# Editing a minibinder against an AsnC/Lrp ligand-binding domain

A lone tryptophan sits near the end of a β-strand on this target, the only residue of its kind in a site that also offers aliphatic side chains, other aromatics and scattered charges. The target is an AsnC/Lrp ligand-binding domain-containing transcription regulator from Candidatus Bathyarchaeota, and the sequence shown may be one domain of the protein. The binder is an 83-residue miniprotein. Every structure and binding outcome described here comes from computation, with no experimental measurement behind it.

Target sequence: MITAFILLTVKAGTDQKTIEKLRKYGEVKNVYEIYGAYDILARIEADSEEKIRKIQLDLEKDENVWSAQIVRVMSVWKKS

Starting binder: SNSEFSEEDLEMIAEMAARLAEEFQREMEEENPELLERPGYELLMSVDVENKTVTLTDGFGASRTFHIEDEAILDAVERVLAQ

In the starting model, the binder's first strand runs alongside the target's, with backbone hydrogen bonds linking binder Leu43, Met45, Val47 and Val49 to the target stretch from Ile70 to that tryptophan, Trp77. The binder's first helix lies across target Phe5, Leu7, Tyr32 and Leu41, while its third helix reaches target Val73, Val76 and Lys78.

Each round makes one edit to the binder and compares the result with the template, meaning the best design so far.

## Round 1: I13V

Predicted binding is improved by I13V. In the binder's first helix, valine rests against target Phe5 just as isoleucine did, with one carbon fewer. Elsewhere, binder Asp48 gains contact with target Trp77, while binder Ala14, Ala18 and Val77 each lose a contact. These changes do not clearly explain the gain, although a smaller side chain may fit more comfortably against the ring. The variant becomes the template.

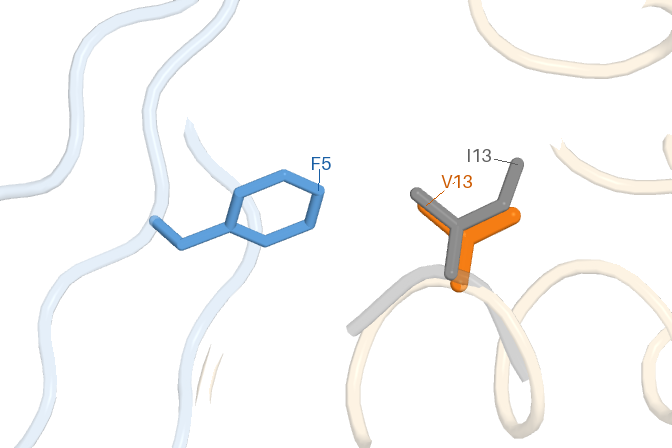
I13V beside target Phe5, with the old side chain in gray, the new one in orange and the target in blue. Dashes in these pictures mark polar contacts in a single prediction; only those that persist from model to model count as bonds in the text.

## Round 2: R19W

R19W is predicted to be neutral. Arg19, in the binder's first helix, donates a hydrogen bond to the backbone of target Tyr35, whereas tryptophan finds no lasting partner. Binder Asp48 also leaves target Trp77. The hydrogen bond appears dispensable, perhaps because water competes well for such polar groups. The template keeps arginine.

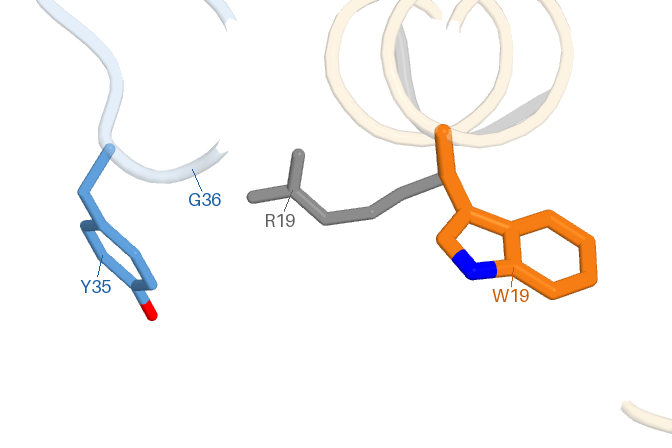
R19W with target Tyr35 and Gly36.

## Round 3: V13M

With V13M, the modelled interaction gets weaker. Methionine still touches target Phe5, but binder Asp48 loses target Trp77 and binder Ala82 loses target Val76. Valine has now outperformed both isoleucine and methionine, which suggests that this helix position suits a compact hydrophobic group and that extra length may disturb how the binder sits. Val13 stays.

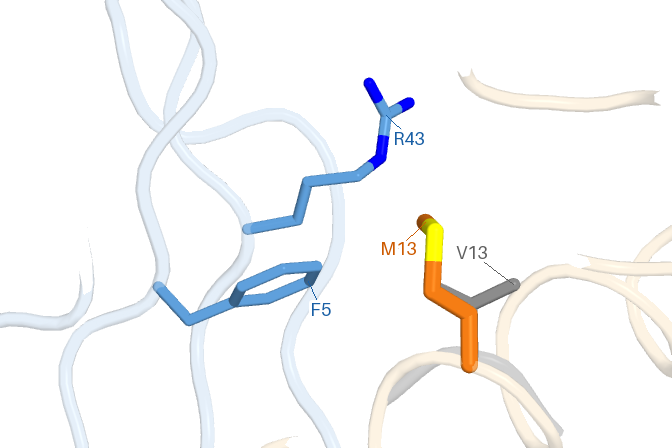
V13M with target Phe5 and Arg43.

## Round 4: E7R

E7R leaves predicted binding unchanged. At this stage Glu7, early in the binder's first helix, only grazes target Asn30 and Tyr32, and arginine makes no persistent contact. Binder Ala18 picks up target Leu7 and binder Gln25 bonds to target Gln69, while binder Ala82 loses target Val76. Reversing the charge probably costs little because the glutamate is so loosely engaged. The edit is not kept.

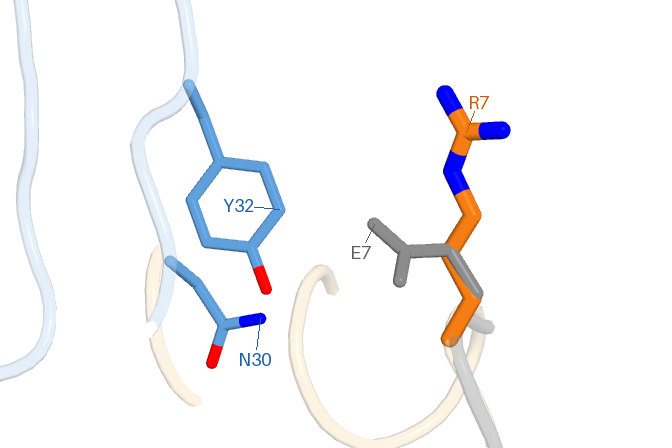
E7R with target Asn30 and Tyr32.

## Round 5: L10Y

L10Y is predicted to boost binding. Both leucine and tyrosine lie against target Arg43 from the binder's first helix, but an aromatic ring offers a broad, flat surface well suited to arginine's guanidinium group. One turn away, binder Glu7 now forms a salt bridge with Arg43 and a hydrogen bond to target Asn30. Binder Ala14 regains target Phe5, though binder Met45 loses target Val73. The tyrosine may help organize this polar patch, and it joins Val13 in the template.

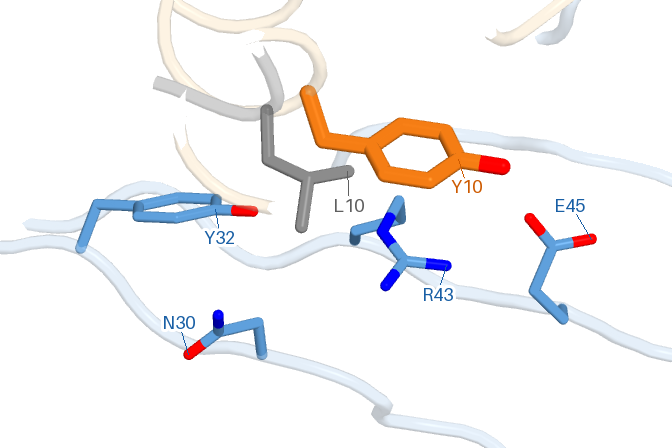
L10Y with target Asn30, Tyr32, Arg43 and Glu45.

## Round 6: V80I

Predicted binding is reduced by V80I. Neither side chain makes sustained contact with the target from this position in the binder's third helix. Even so, the salt bridge from binder Glu7 to target Arg43 disappears, as does the contact between binder Ala18 and target Tyr38. No direct contact explains the result; the extra carbon may alter the binder's own packing. Valine is retained.

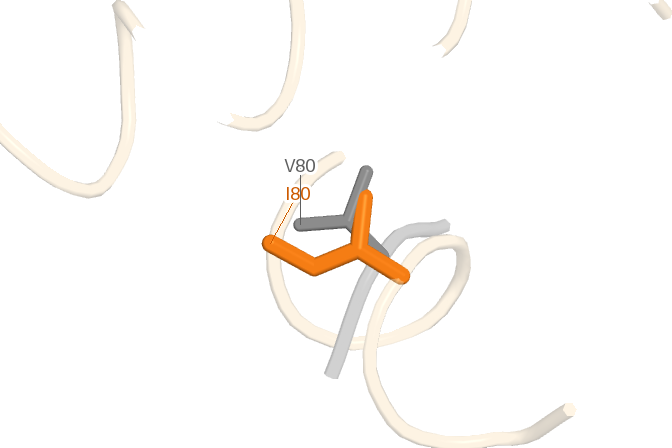
V80I, with no target residue close enough to be drawn.

## Round 7: S46E

S46E is predicted to be deleterious. Ser46, in the binder's paired strand, forms a hydrogen bond with target Ser75. Glutamate gives up that bond and only brushes target Met74 and Ser75, and binder Ala17 loses target Val71. A short hydroxyl seems well matched to so close a partner, while the longer carboxylate probably overshoots it. Serine stays.

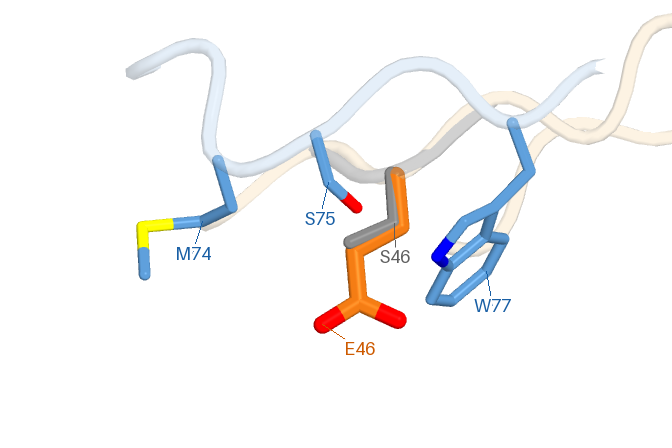
S46E with target Met74, Ser75 and Trp77.

## Round 8: E42V

E42V is predicted to diminish binding. Glu42, in the loop leading into the binder's strand, leans on target Ile70 and forms a salt bridge with target Arg72. Valine preserves the Ile70 contact but has no charge to offer the arginine. With no other contact changing, the missing salt bridge is the likeliest cause, and the template keeps glutamate.

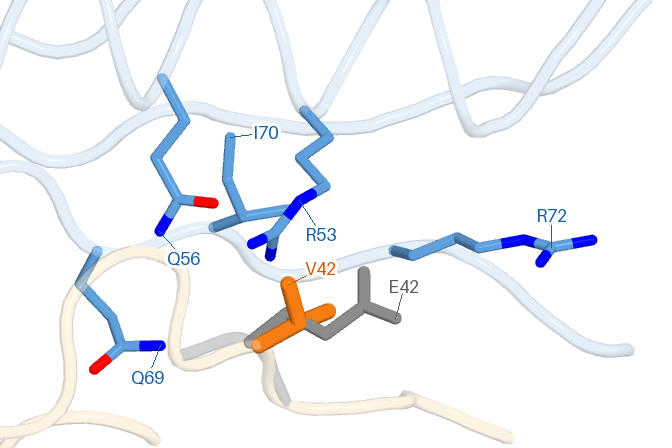
E42V with target Arg53, Gln56, Gln69, Ile70 and Arg72.

## Round 9: A14S

The modelled interaction is about as strong after A14S as before. Ala14 faces target Phe5 and Tyr32 from the first helix, and serine keeps both while also reaching target Leu41. Binder Glu22 gains a hydrogen bond to the backbone of target Ala37, and binder Met45 recovers target Val73. Against that, binder Glu7 loses its salt bridge, and binder Val13 and Ala17 lose hydrophobic contacts. Serine appears small enough to fit but brings no net benefit, so alanine remains.

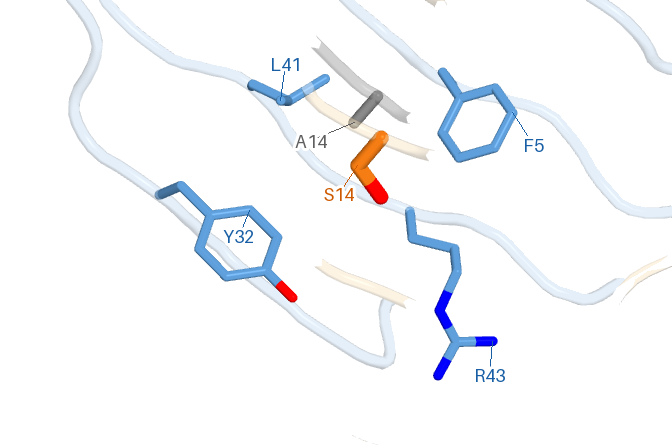
A14S with target Phe5, Tyr32, Leu41 and Arg43.

## Round 10: A17K

Predicted binding is sharply reduced by A17K. In the template, the methyl group of Ala17 points from the first helix toward target Val71. With lysine, the complex cannot be modelled reliably, so its contacts are unknown. A long, charged side chain plausibly finds neither room nor a polar partner where the helix approaches this hydrophobic surface. The edit is discarded.

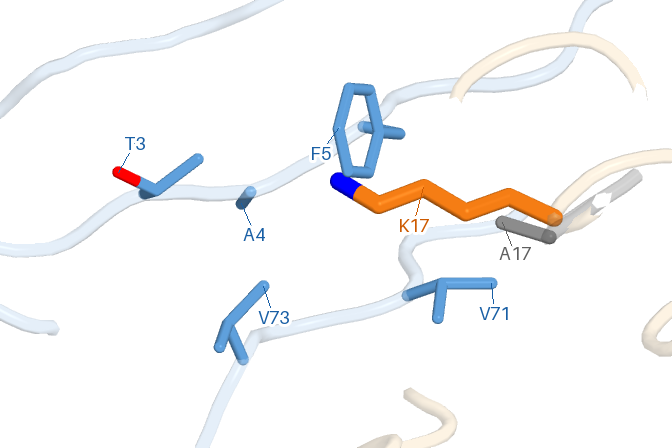
A17K laid onto the template's pose, with target Thr3, Ala4, Phe5, Val71 and Val73.

## Round 11: V47I

V47I has a neutral predicted effect. Isoleucine preserves this strand position's backbone hydrogen bonds to target Ser75 and Trp77, along with its contact with target Val76. In the third helix, binder Val77 loses target Val76 and binder Glu78 loses its salt bridge to target Lys78. Both valine and isoleucine are β-branched and favor strands, which probably explains the tolerance. The template keeps Val47.

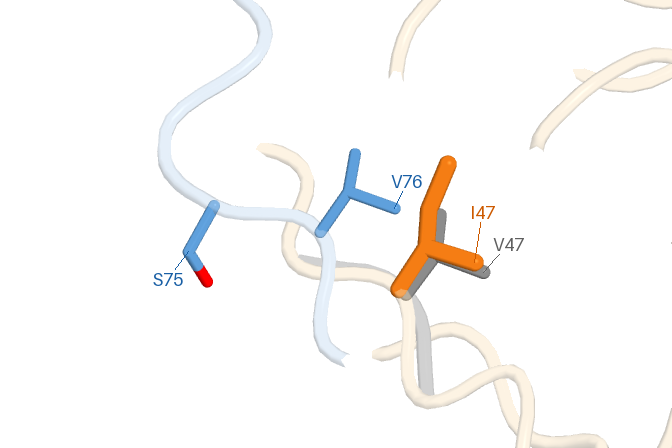
V47I with target Ser75 and Val76.

## Round 12: L43Q

The modelled interaction weakens with L43Q. Leu43 pairs its backbone with target Ile70 and Arg72 and lays its side chain over target Gln69 and Val71. Glutamine keeps only the backbone bonds. Binder Arg19 bonds to the backbone of target Tyr35, but binder Glu7, Ala17 and Ala18 lose their links to target Arg43, Val71 and Leu7, respectively. A polar amide seems a poor substitute for leucine's hydrophobic cover, and Leu43 is retained.

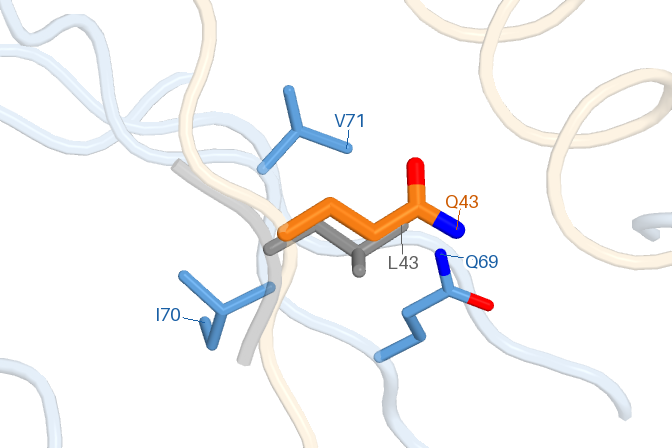
L43Q with target Gln69, Ile70 and Val71.

## Round 13: M45V

M45V is predicted to diminish binding greatly. Met45, in the middle of the binder's strand, reaches target Val71 with its side chain. Valine loses that contact, even though its backbone still bonds to target Arg72 and Met74 and adds Ser75. Binder Ala17 also loses Val71, and binder Glu7 lets go of target Asn30 and Arg43. Methionine's length probably fills space that valine leaves empty, and intact strand pairing does not compensate. Methionine stays.

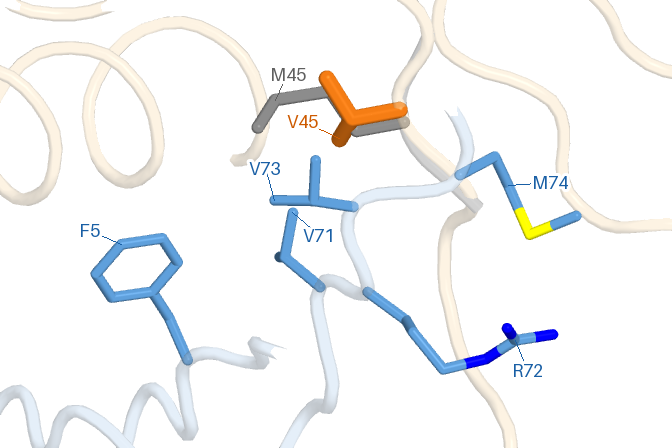
M45V with target Phe5, Val71, Arg72, Val73 and Met74.

## Round 14: L43D

L43D reduces predicted binding. Aspartate maintains the strand pairing and forms a hydrogen bond with target Gln69, but abandons leucine's nonpolar contacts with Gln69 and Val71. Binder Tyr41 and Val49 gain contacts along the target strand, while binder Glu7 loses its salt bridge and binder Ala17 loses Val71. As with glutamine, the likely cost is the loss of hydrophobic cover, which the new hydrogen bond does not repay. The template keeps leucine.

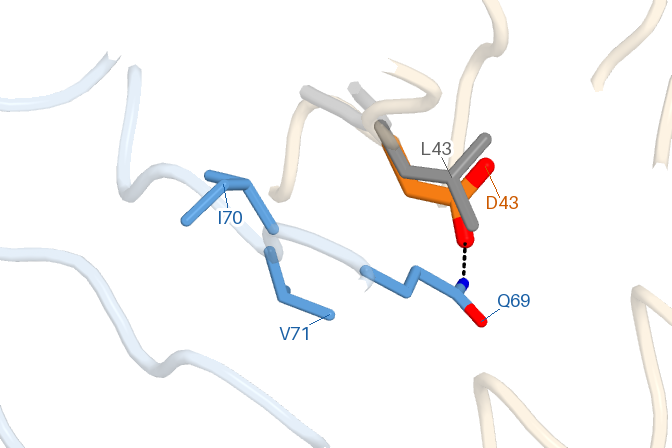
L43D with target Gln69, Ile70 and Val71.

## Round 15: L81E

With L81E, the modelled interaction gets much weaker. Leu81, near the end of the binder's third helix, nestles among target Thr3, Val73 and Val76, and glutamate retains only Val76. The first helix also loses contacts through binder Glu7, Ala17 and Ala18. A carboxylate is costly to bury against valines, so the edit probably removes a hydrophobic anchor that steadies the whole binder. It is not carried forward.

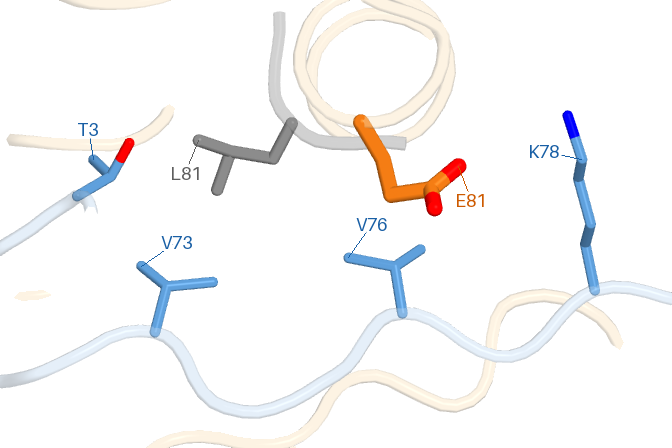
L81E with target Thr3, Val73, Val76 and Lys78.

## Round 16: Q25R

Q25R is predicted to be beneficial. Gln25, further along the first helix, forms a hydrogen bond with target Tyr38. Arginine switches to target Gln69, both bonding to it and lying against it, with no contact changing elsewhere. Its longer side chain combines hydrogen-bond donors with a sizeable contact surface, which may account for the gain. Arg25 joins Tyr10 and Val13 in the template.

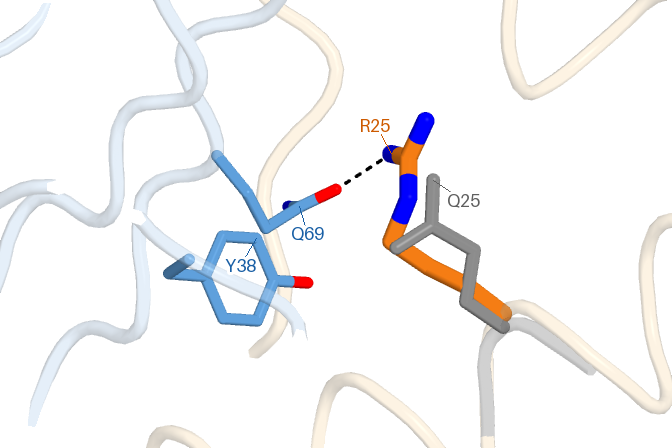
Q25R with target Tyr38 and Gln69.

## Round 17: E78L

Predicted binding is unchanged by E78L. Glu78, in the binder's third helix, touches target Lys78 and forms a salt bridge with it. Leucine keeps the contact without the charge pairing. Either this salt bridge contributes little, or leucine makes up for it against the lysine's hydrocarbon stem. Glutamate remains in the template.

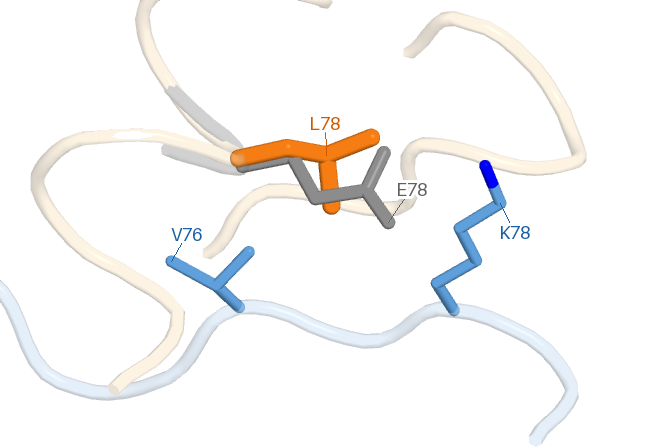
E78L with target Val76 and Lys78.

## Round 18: E42Y

E42Y is predicted to be deleterious. Like valine in this loop position, tyrosine touches target Ile70 but cannot form a salt bridge with target Arg72. Binder Tyr41 also loses its backbone hydrogen bond to target Gln69, and binder Ala17 loses target Val71. That small and large uncharged residues both fall short suggests that the negative charge is what matters. Glu42 stays.

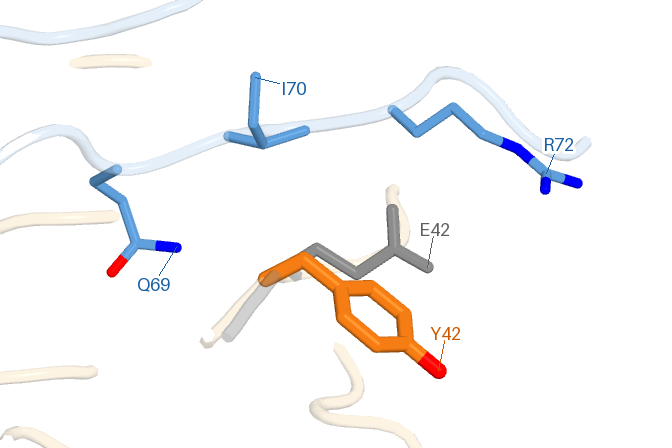
E42Y with target Gln69, Ile70 and Arg72.

## Round 19: E22P

The modelled interaction becomes far weaker with E22P. Glu22 touches target Ala37 from within the first helix, and proline keeps that contact and adds target Tyr38. Binder Leu43 gains target Val71, but along the helix binder Glu7 loses a hydrogen bond to target Tyr32, and binder Ala18 and Arg25 lose close contact with target Tyr38 and Gln69, respectively. Proline lacks the backbone amide hydrogen that a helix needs, so it probably distorts this one. The edit is dropped.

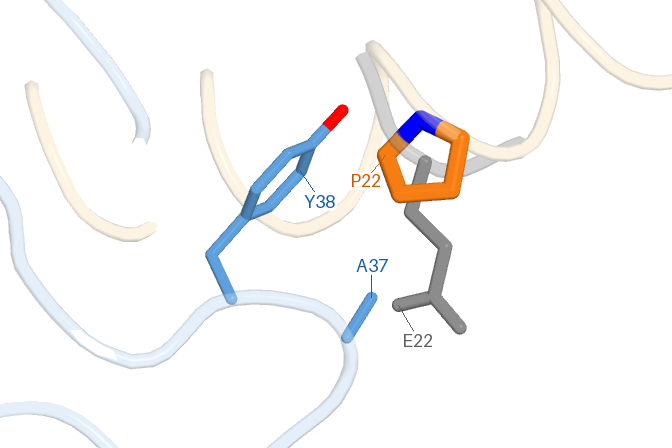
E22P with target Ala37 and Tyr38.

## The resulting design

The best design overall is L10Y/I13V/Q25R, with all three edits in the first helix. Its predicted binding is greatly improved over the starting binder, and its interface is modelled with confidence.

Final binder: SNSEFSEEDYEMVAEMAARLAEEFRREMEEENPELLERPGYELLMSVDVENKTVTLTDGFGASRTFHIEDEAILDAVERVLAQ

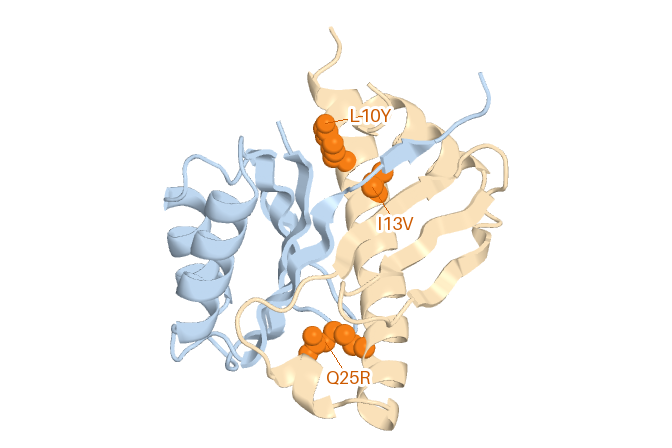
The whole final complex, with the target in pale blue, the binder in pale orange and the side chains that differ from the start as orange spheres.

## What this target wants from a binder

The predictions favor a strand that pairs with target Ile70 through Trp77, supported by well-fitted hydrophobic side chains. On the binder, these are leucine at 43, a long methionine at 45 reaching target Val71, and leucine at 81 against target Thr3, Val73 and Val76. Valine and isoleucine serve about equally at 47.

Along the first helix, the models prefer small residues facing the target's hydrophobic patch: valine at 13, alanine or serine at 14 and alanine at 17. Larger side chains are favored on either side, with tyrosine at 10 against target Arg43 and arginine at 25 against target Gln69.

Polar contacts differ in their predicted value. Binder Glu42 with target Arg72 and binder Ser46 with target Ser75 appear worth preserving, whereas binder Arg19 and Glu78 each tolerate the replacement tried.

The predictions argue against polar or charged residues at binder positions 43 and 81, a long charged residue at 17, a shortened side chain at 45 and proline within the first helix. Even added bulk away from the target, as at 80, can weaken the modelled interaction.